Q: The target is the toxin co-regulated pilus biosynthesis protein Q C-terminal domain-containing protein from Pseudomonadota.

Target sequence: MVNDKVVSRFTGTPTRENGGIIGKEPLYPPDEVLDLLDRRSIGAITLWTNDCQKDVQNLELDHDGVIKLIRNALRSGRFLNSQWCQQKPGGPWAACDAYTVTQAEWIEAAFKSLDIQYYVKFALNKSGKLLLVVSCHTSS

Starting minibinder sequence: NSPREEREIARTKRRLRRQLRQLLADYRAAEVAAGPDAEVEPQDLTEEEILILMMVAENADSLLQLYYVAGRLRLYRRMLARQVARRA

Predicted complex (target, then binder):
Amino acid sequence: MVNDKVVSRFTGTPTRENGGIIGKEPLYPPDEVLDLLDRRSIGAITLWTNDCQKDVQNLELDHDGVIKLIRNALRSGRFLNSQWCQQKPGGPWAACDAYTVTQAEWIEAAFKSLDIQYYVKFALNKSGKLLLVVSCHTSS
Amino acid sequence: NSPREEREIARTKRRLRRQLRQLLADYRAAEVAAGPDAEVEPQDLTEEEILILMMVAENADSLLQLYYVAGRLRLYRRMLARQVARRA
């Protein structure tokens, strides 16, 4: 069964064609997303996909950590593209923005900081009061 | 998933569905009681957040997803209680 429900503010006809790529410009203004994260803190985000929940668990991040990473991506990272994503195969859709960002991480085993590149993907919901997080993992 | 895990997933999903439906009902009653002129704060719970979480719960295929839902449900309960108390 094909689910065509769209939960993101940006709408349209969801597709997997061309990897689901929508375009090369952000769908959601970075300043609006940053303001949302400031105003609502941990209530501002939901880890919307199973993969994202696994990603965050693997990184051992809490919601504050995810918020910090997304803030860094919006301030200092690089926008990649916008893409249609599903909550799960056959499930509802969201039109997402994807970013990379590099953070210096203290690596205890190495006794030094290393630069770690992350990939984050998210969408604003229809009201703009919730950020649906879709991906949150290191880039290899 | 094992048959035991599938039974636990189904049981947990039914419990969370009931709790989310109750949260939604409590939210709506609180909004009626507060009226259209109530002050809205940035940290206040919204109906859309509850509806999105219900969607995540309905589409969950694993205990990991359901435990995540349970944690957000607890947060949303605290948020609602706080905004109701503020308005009292």

All structures and binding effects here are inferred by computation rather than measured.

In round one, would the binder edit L45D likely compromise its hold on the target?

A: Yes, the predicted hold is far weaker. Binder L45, in a loop, only grazes target R40, while the aspartate lies against target K129. Nearby, binder P42 leaves target R39, and the backbone of binder D44 loses its hydrogen bond to target R40. The new charge may pull this loop out of place.

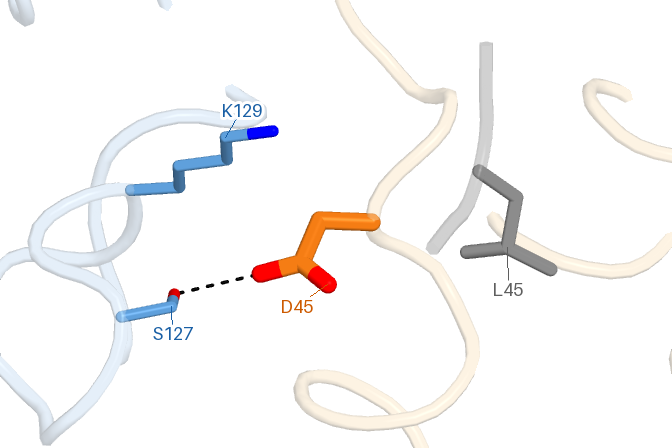
L45D near target S127 and K129, with the old binder laid onto the new pose, the old side chain gray, the new one orange and target residues blue. Each close-up shows one of several predicted models, with close polar atoms joined by dashes; a bond that most other predictions lack is treated as absent in the text.

Q: Should Q65L be avoided?

A: Yes, predicted binding drops. Binder Q65, in helix 3, rests against target N50 and Q53, and leucine keeps only the N50 contact. These target amides probably suit a polar neighbour better than a hydrocarbon.

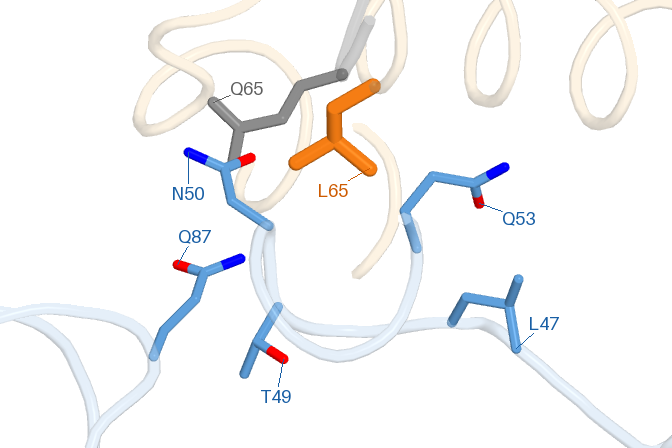
Q65L with target N50, Q53 and their surroundings.

Q: Explain what M55L does to binding.

A: It leaves modelled binding about the same. Binder M55, in helix 2, touches target K5, V7 and P92. Leucine reaches only K5, while binder E48 gains contact with target K126. A shorter hydrophobic side chain seems tolerable, but the edit is not kept.

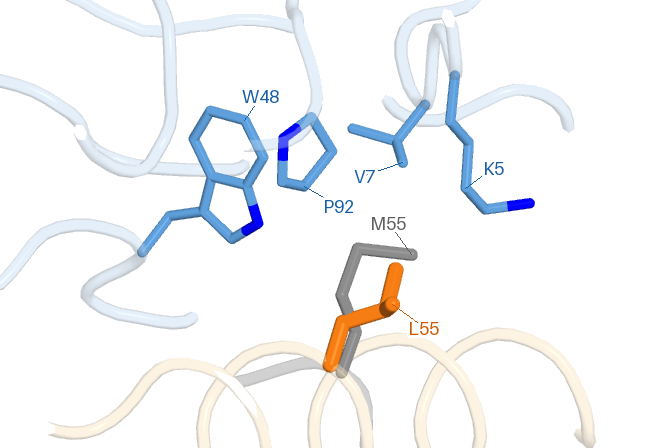
M55L among target K5, V7, W48 and P92.

Q: Would Y68S likely loosen the binder's grip?

A: Yes, it is predicted to. From helix 3, binder Y68 lies against target L47, Q53 and H63, hydrogen bonding to H63 and the L47 backbone. Serine makes no lasting contact, presumably because its hydroxyl cannot reach that far. Binder R72 also stops packing against target H63.

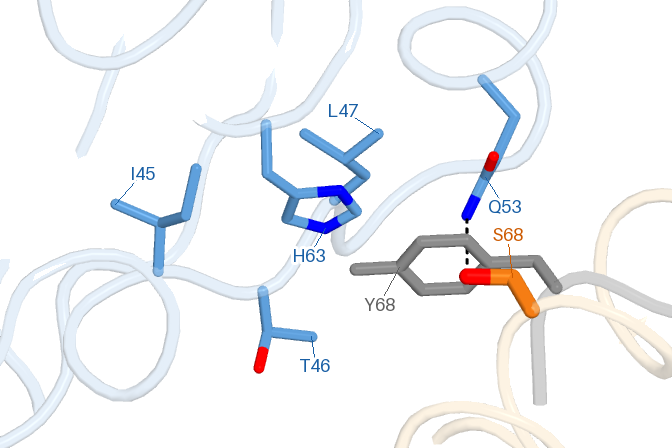
Y68S facing target L47, Q53 and H63.

Q: Should I52W be avoided?

A: Yes, computed binding falls sharply. Binder I52, in helix 2, sits against target L130. With tryptophan, no reliable bound arrangement emerges, so its contacts are unknown. The double ring may be too bulky for the space.

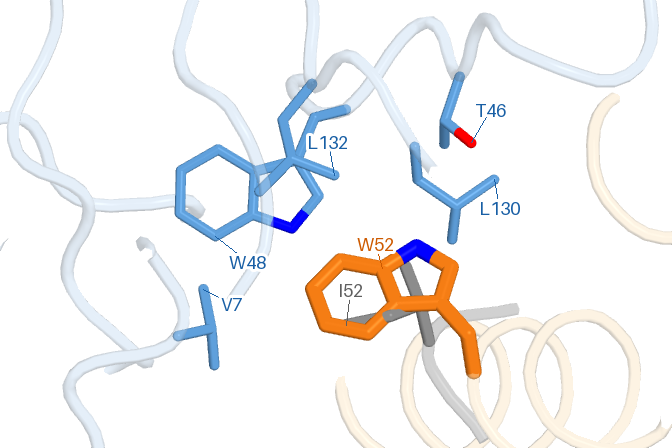
I52W with target V7, W48, L130 and L132.

Q: What does I52N do to binding?

A: It impairs predicted binding. Asparagine keeps isoleucine's contact with target L130 and adds a hydrogen bond to target W48, while binder M55 loses target K5. The new bond probably does not repay the cost of taking an amide out of water and into hydrophobic surroundings.

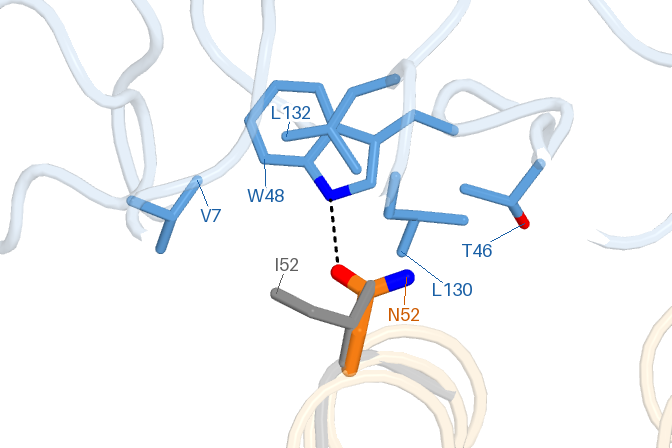
I52N beside target W48 and L130.

Q: Would I52L likely compromise the hold?

A: That is unlikely, as the modelled hold stays about the same. Leucine leans on target V7 in place of L130. Being as large and as nonpolar as isoleucine, it plausibly fills the same role. The starting sequence remains the best design so far.

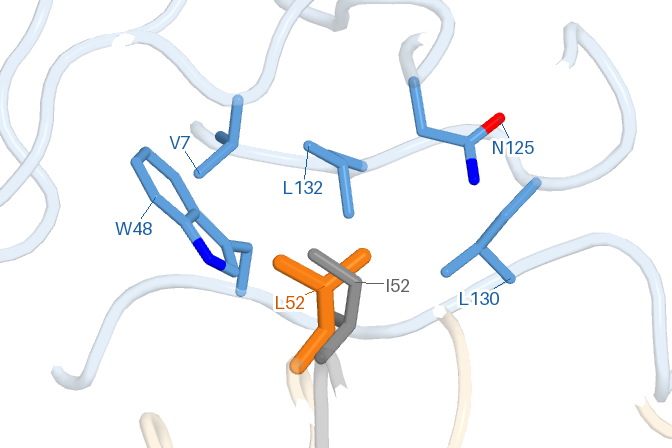
I52L near target V7, L130 and L132.

Q: Should D61H be avoided?

A: No, it boosts predicted binding. Binder D61, in the loop between helices 2 and 3, forms a salt bridge with target K88. Histidine gives that up and only brushes target N50. Meanwhile, binder N59 trades its hydrogen bond to target Q87 for one from its backbone to target N50. This stretch may settle more comfortably, though the contacts do not clearly explain the gain. D61H is carried forward in the best design so far.

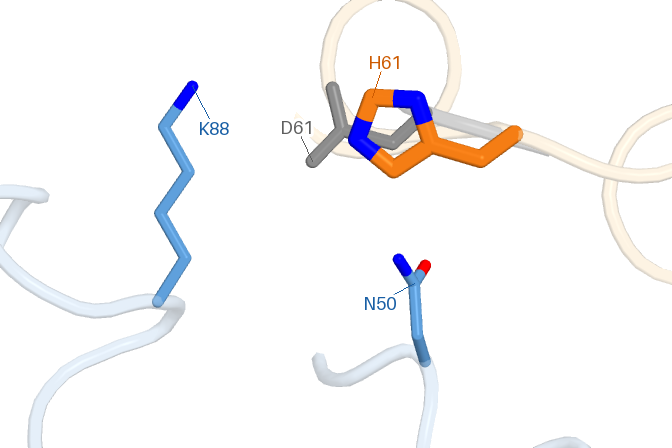
D61H with target N50 and K88.

Q: Explain what M55Y does to the binding of that design.

A: It is expected to impair binding severely. Here binder M55 touches target K5 and V7, and tyrosine exchanges them for target P92. Since leucine is tolerated, the trouble may be a large, rigid ring that cannot fit where an aliphatic chain does.

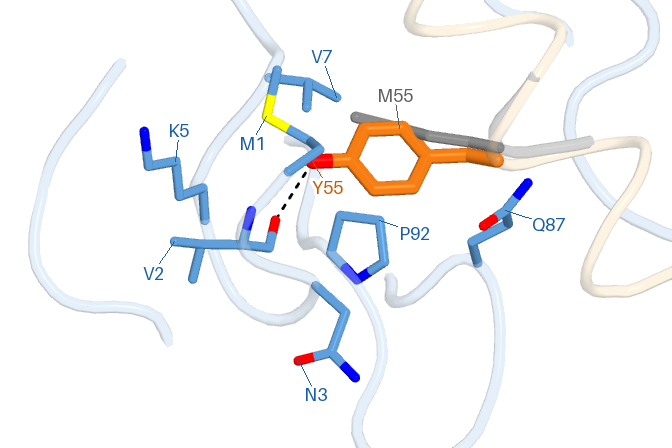
M55Y with target K5, V7, Q87 and P92.

Q: Would L75H likely weaken the hold?

A: Yes, the computed hold weakens. Binder L75, in helix 3, meets target I42, and so does histidine, so the contacts alone do not explain the loss. A polar ring is probably a poorer partner for isoleucine's hydrocarbon surface.

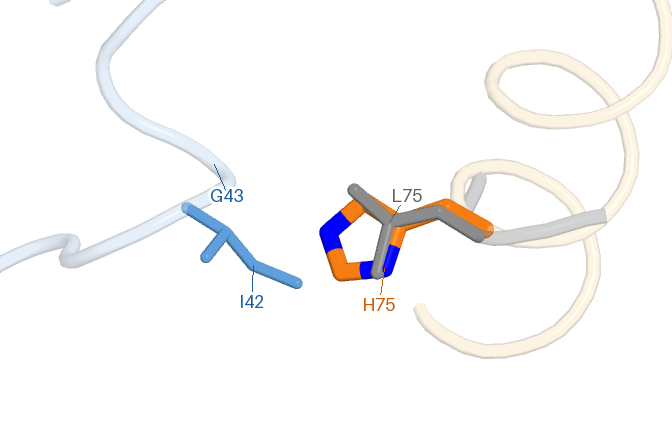
L75H beside target I42 and G43.

Q: Should R72A be avoided?

A: Yes, predicted binding drops steeply. Binder R72 extends from helix 3 to hydrogen bond with the backbone of target I42 and I45, and it both bonds to and rests on target H63. Alanine has neither the reach nor the side-chain donors, and makes no stable contact. A new bond from binder E48 to the backbone of target S127 apparently cannot compensate.

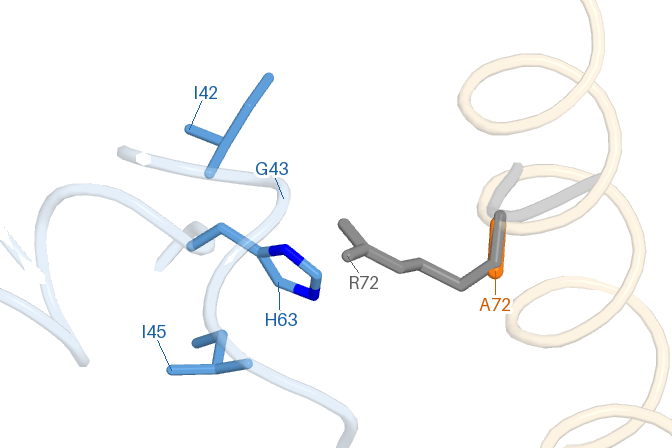
R72A facing target I42, I45 and H63.

Q: Explain what E49H does to binding.

A: Predicted binding is essentially unchanged. Binder E49, in helix 2, forms a salt bridge with target R40 and touches target L130. Histidine keeps L130 and replaces the bridge with a hydrogen bond to the backbone of target G43. Binder I52 also picks up target T46, while binder E48 gains a bond to the target S127 backbone and loses its packing against target N125. The exchanges seem to cancel, and E49 stays.

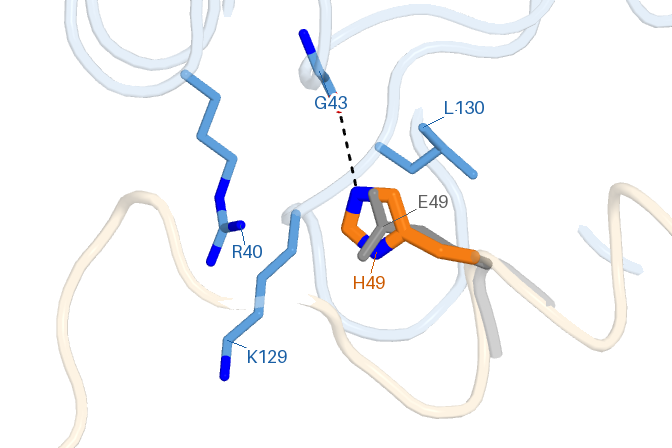
E49H among target R40, G43, K129 and L130.

Q: Would I52K likely compromise the hold?

A: Yes, severely, according to the prediction. In the best design so far, binder I52 nestles against target L130 and L132. With lysine, the binder cannot be placed with confidence. Burying a charge beside those leucines would probably be costly, in line with asparagine's milder penalty.

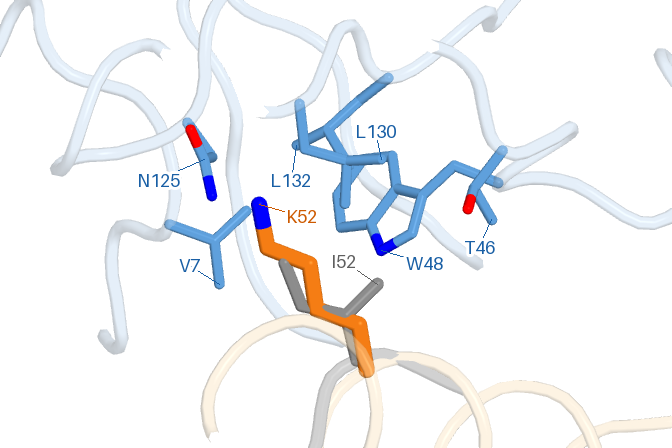
I52K laid onto the earlier design's pose, near target W48, L130 and L132.

Q: Should E48A be avoided?

A: Yes, modelled binding is far worse. Binder E48, in helix 2, lies against target N125 and hydrogen bonds to it and to the backbone of target K126. The alanine variant yields no trustworthy complex. A methyl group cannot make those bonds, which suggests that the glutamate anchors the helix to this target loop.

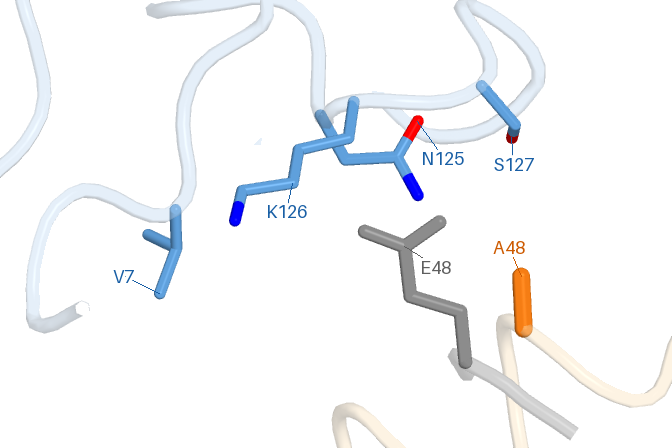
E48A near target N125, K126 and S127.

Q: What does L75D do to binding?

A: It impairs computed binding. Aspartate loses leucine's contact with target I42 and finds no steady replacement. Elsewhere, binder E48 loses its packing against target N125 and its bond to target K126, binder M55 shifts from target K5 to W48, and binder N59 gains bonds to target Q87 and K88. Together with the L75H round, this suggests that target I42 prefers a nonpolar partner.

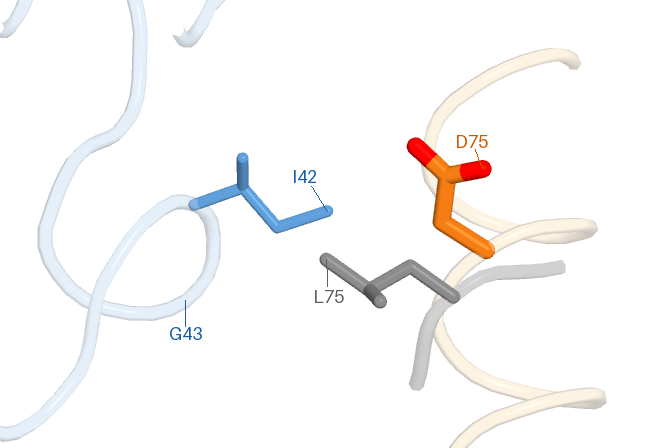
L75D with target I42 and G43.

Q: Would Q65N likely compromise the hold?

A: No, the hold is predicted to tighten. In the best design so far, binder Q65 only rests against target N50. Asparagine keeps that contact and adds hydrogen bonds to target Q53 and the N50 backbone. Binder M55 also gains target W48 and Q87, and binder L64 gains target Q53. Shortening the side chain by one carbon seems to position the amide for bonds that leucine cannot offer. The edit is kept.

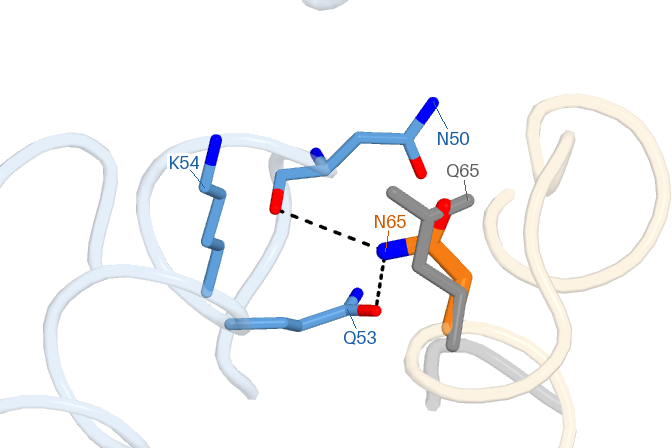
Q65N beside target N50, Q53 and K54.

Q: Which design ranks best overall?

A: The one carrying D61H and Q65N. Its predicted binding is far better than that of the start, and its interface is modelled with confidence.

Its sequence: NSPREEREIARTKRRLRRQLRQLLADYRAAEVAAGPDAEVEPQDLTEEEILILMMVAENAHSLLNLYYVAGRLRLYRRMLARQVARRA

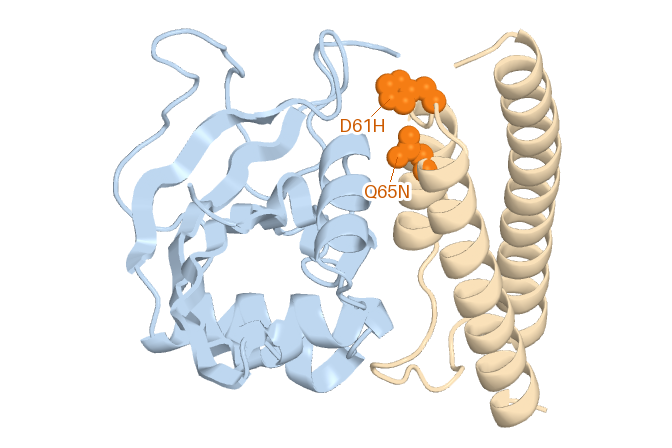
The whole final complex, with the target pale blue, the binder pale orange and the side chains from D61H and Q65N as orange spheres.

Q: What does this target want from a binder?

A: The predictions favor polar anchors around a snug hydrophobic patch. On binder helix 2, that means glutamate at 48 to bond with the target loop from N125 to S127, isoleucine or leucine at 52 near target V7 and L130, and methionine or leucine at 55. Position 49 accepts glutamate or histidine.

On binder helix 3, they favor Y68 and R72, which reach the target's backbone and its H63, along with a short amide at 65 for target N50 and Q53, and leucine at 75 against target I42. In the binder's loops, leucine at 45 and histidine at 61 both fare better than aspartate. The salt bridges to target R40 and K88 each appear dispensable.

The predictions argue against truncating binder positions 48, 68 or 72, placing large rings at 52 or 55, putting polar or charged groups at 52 or 75, and replacing the amide at 65 with leucine.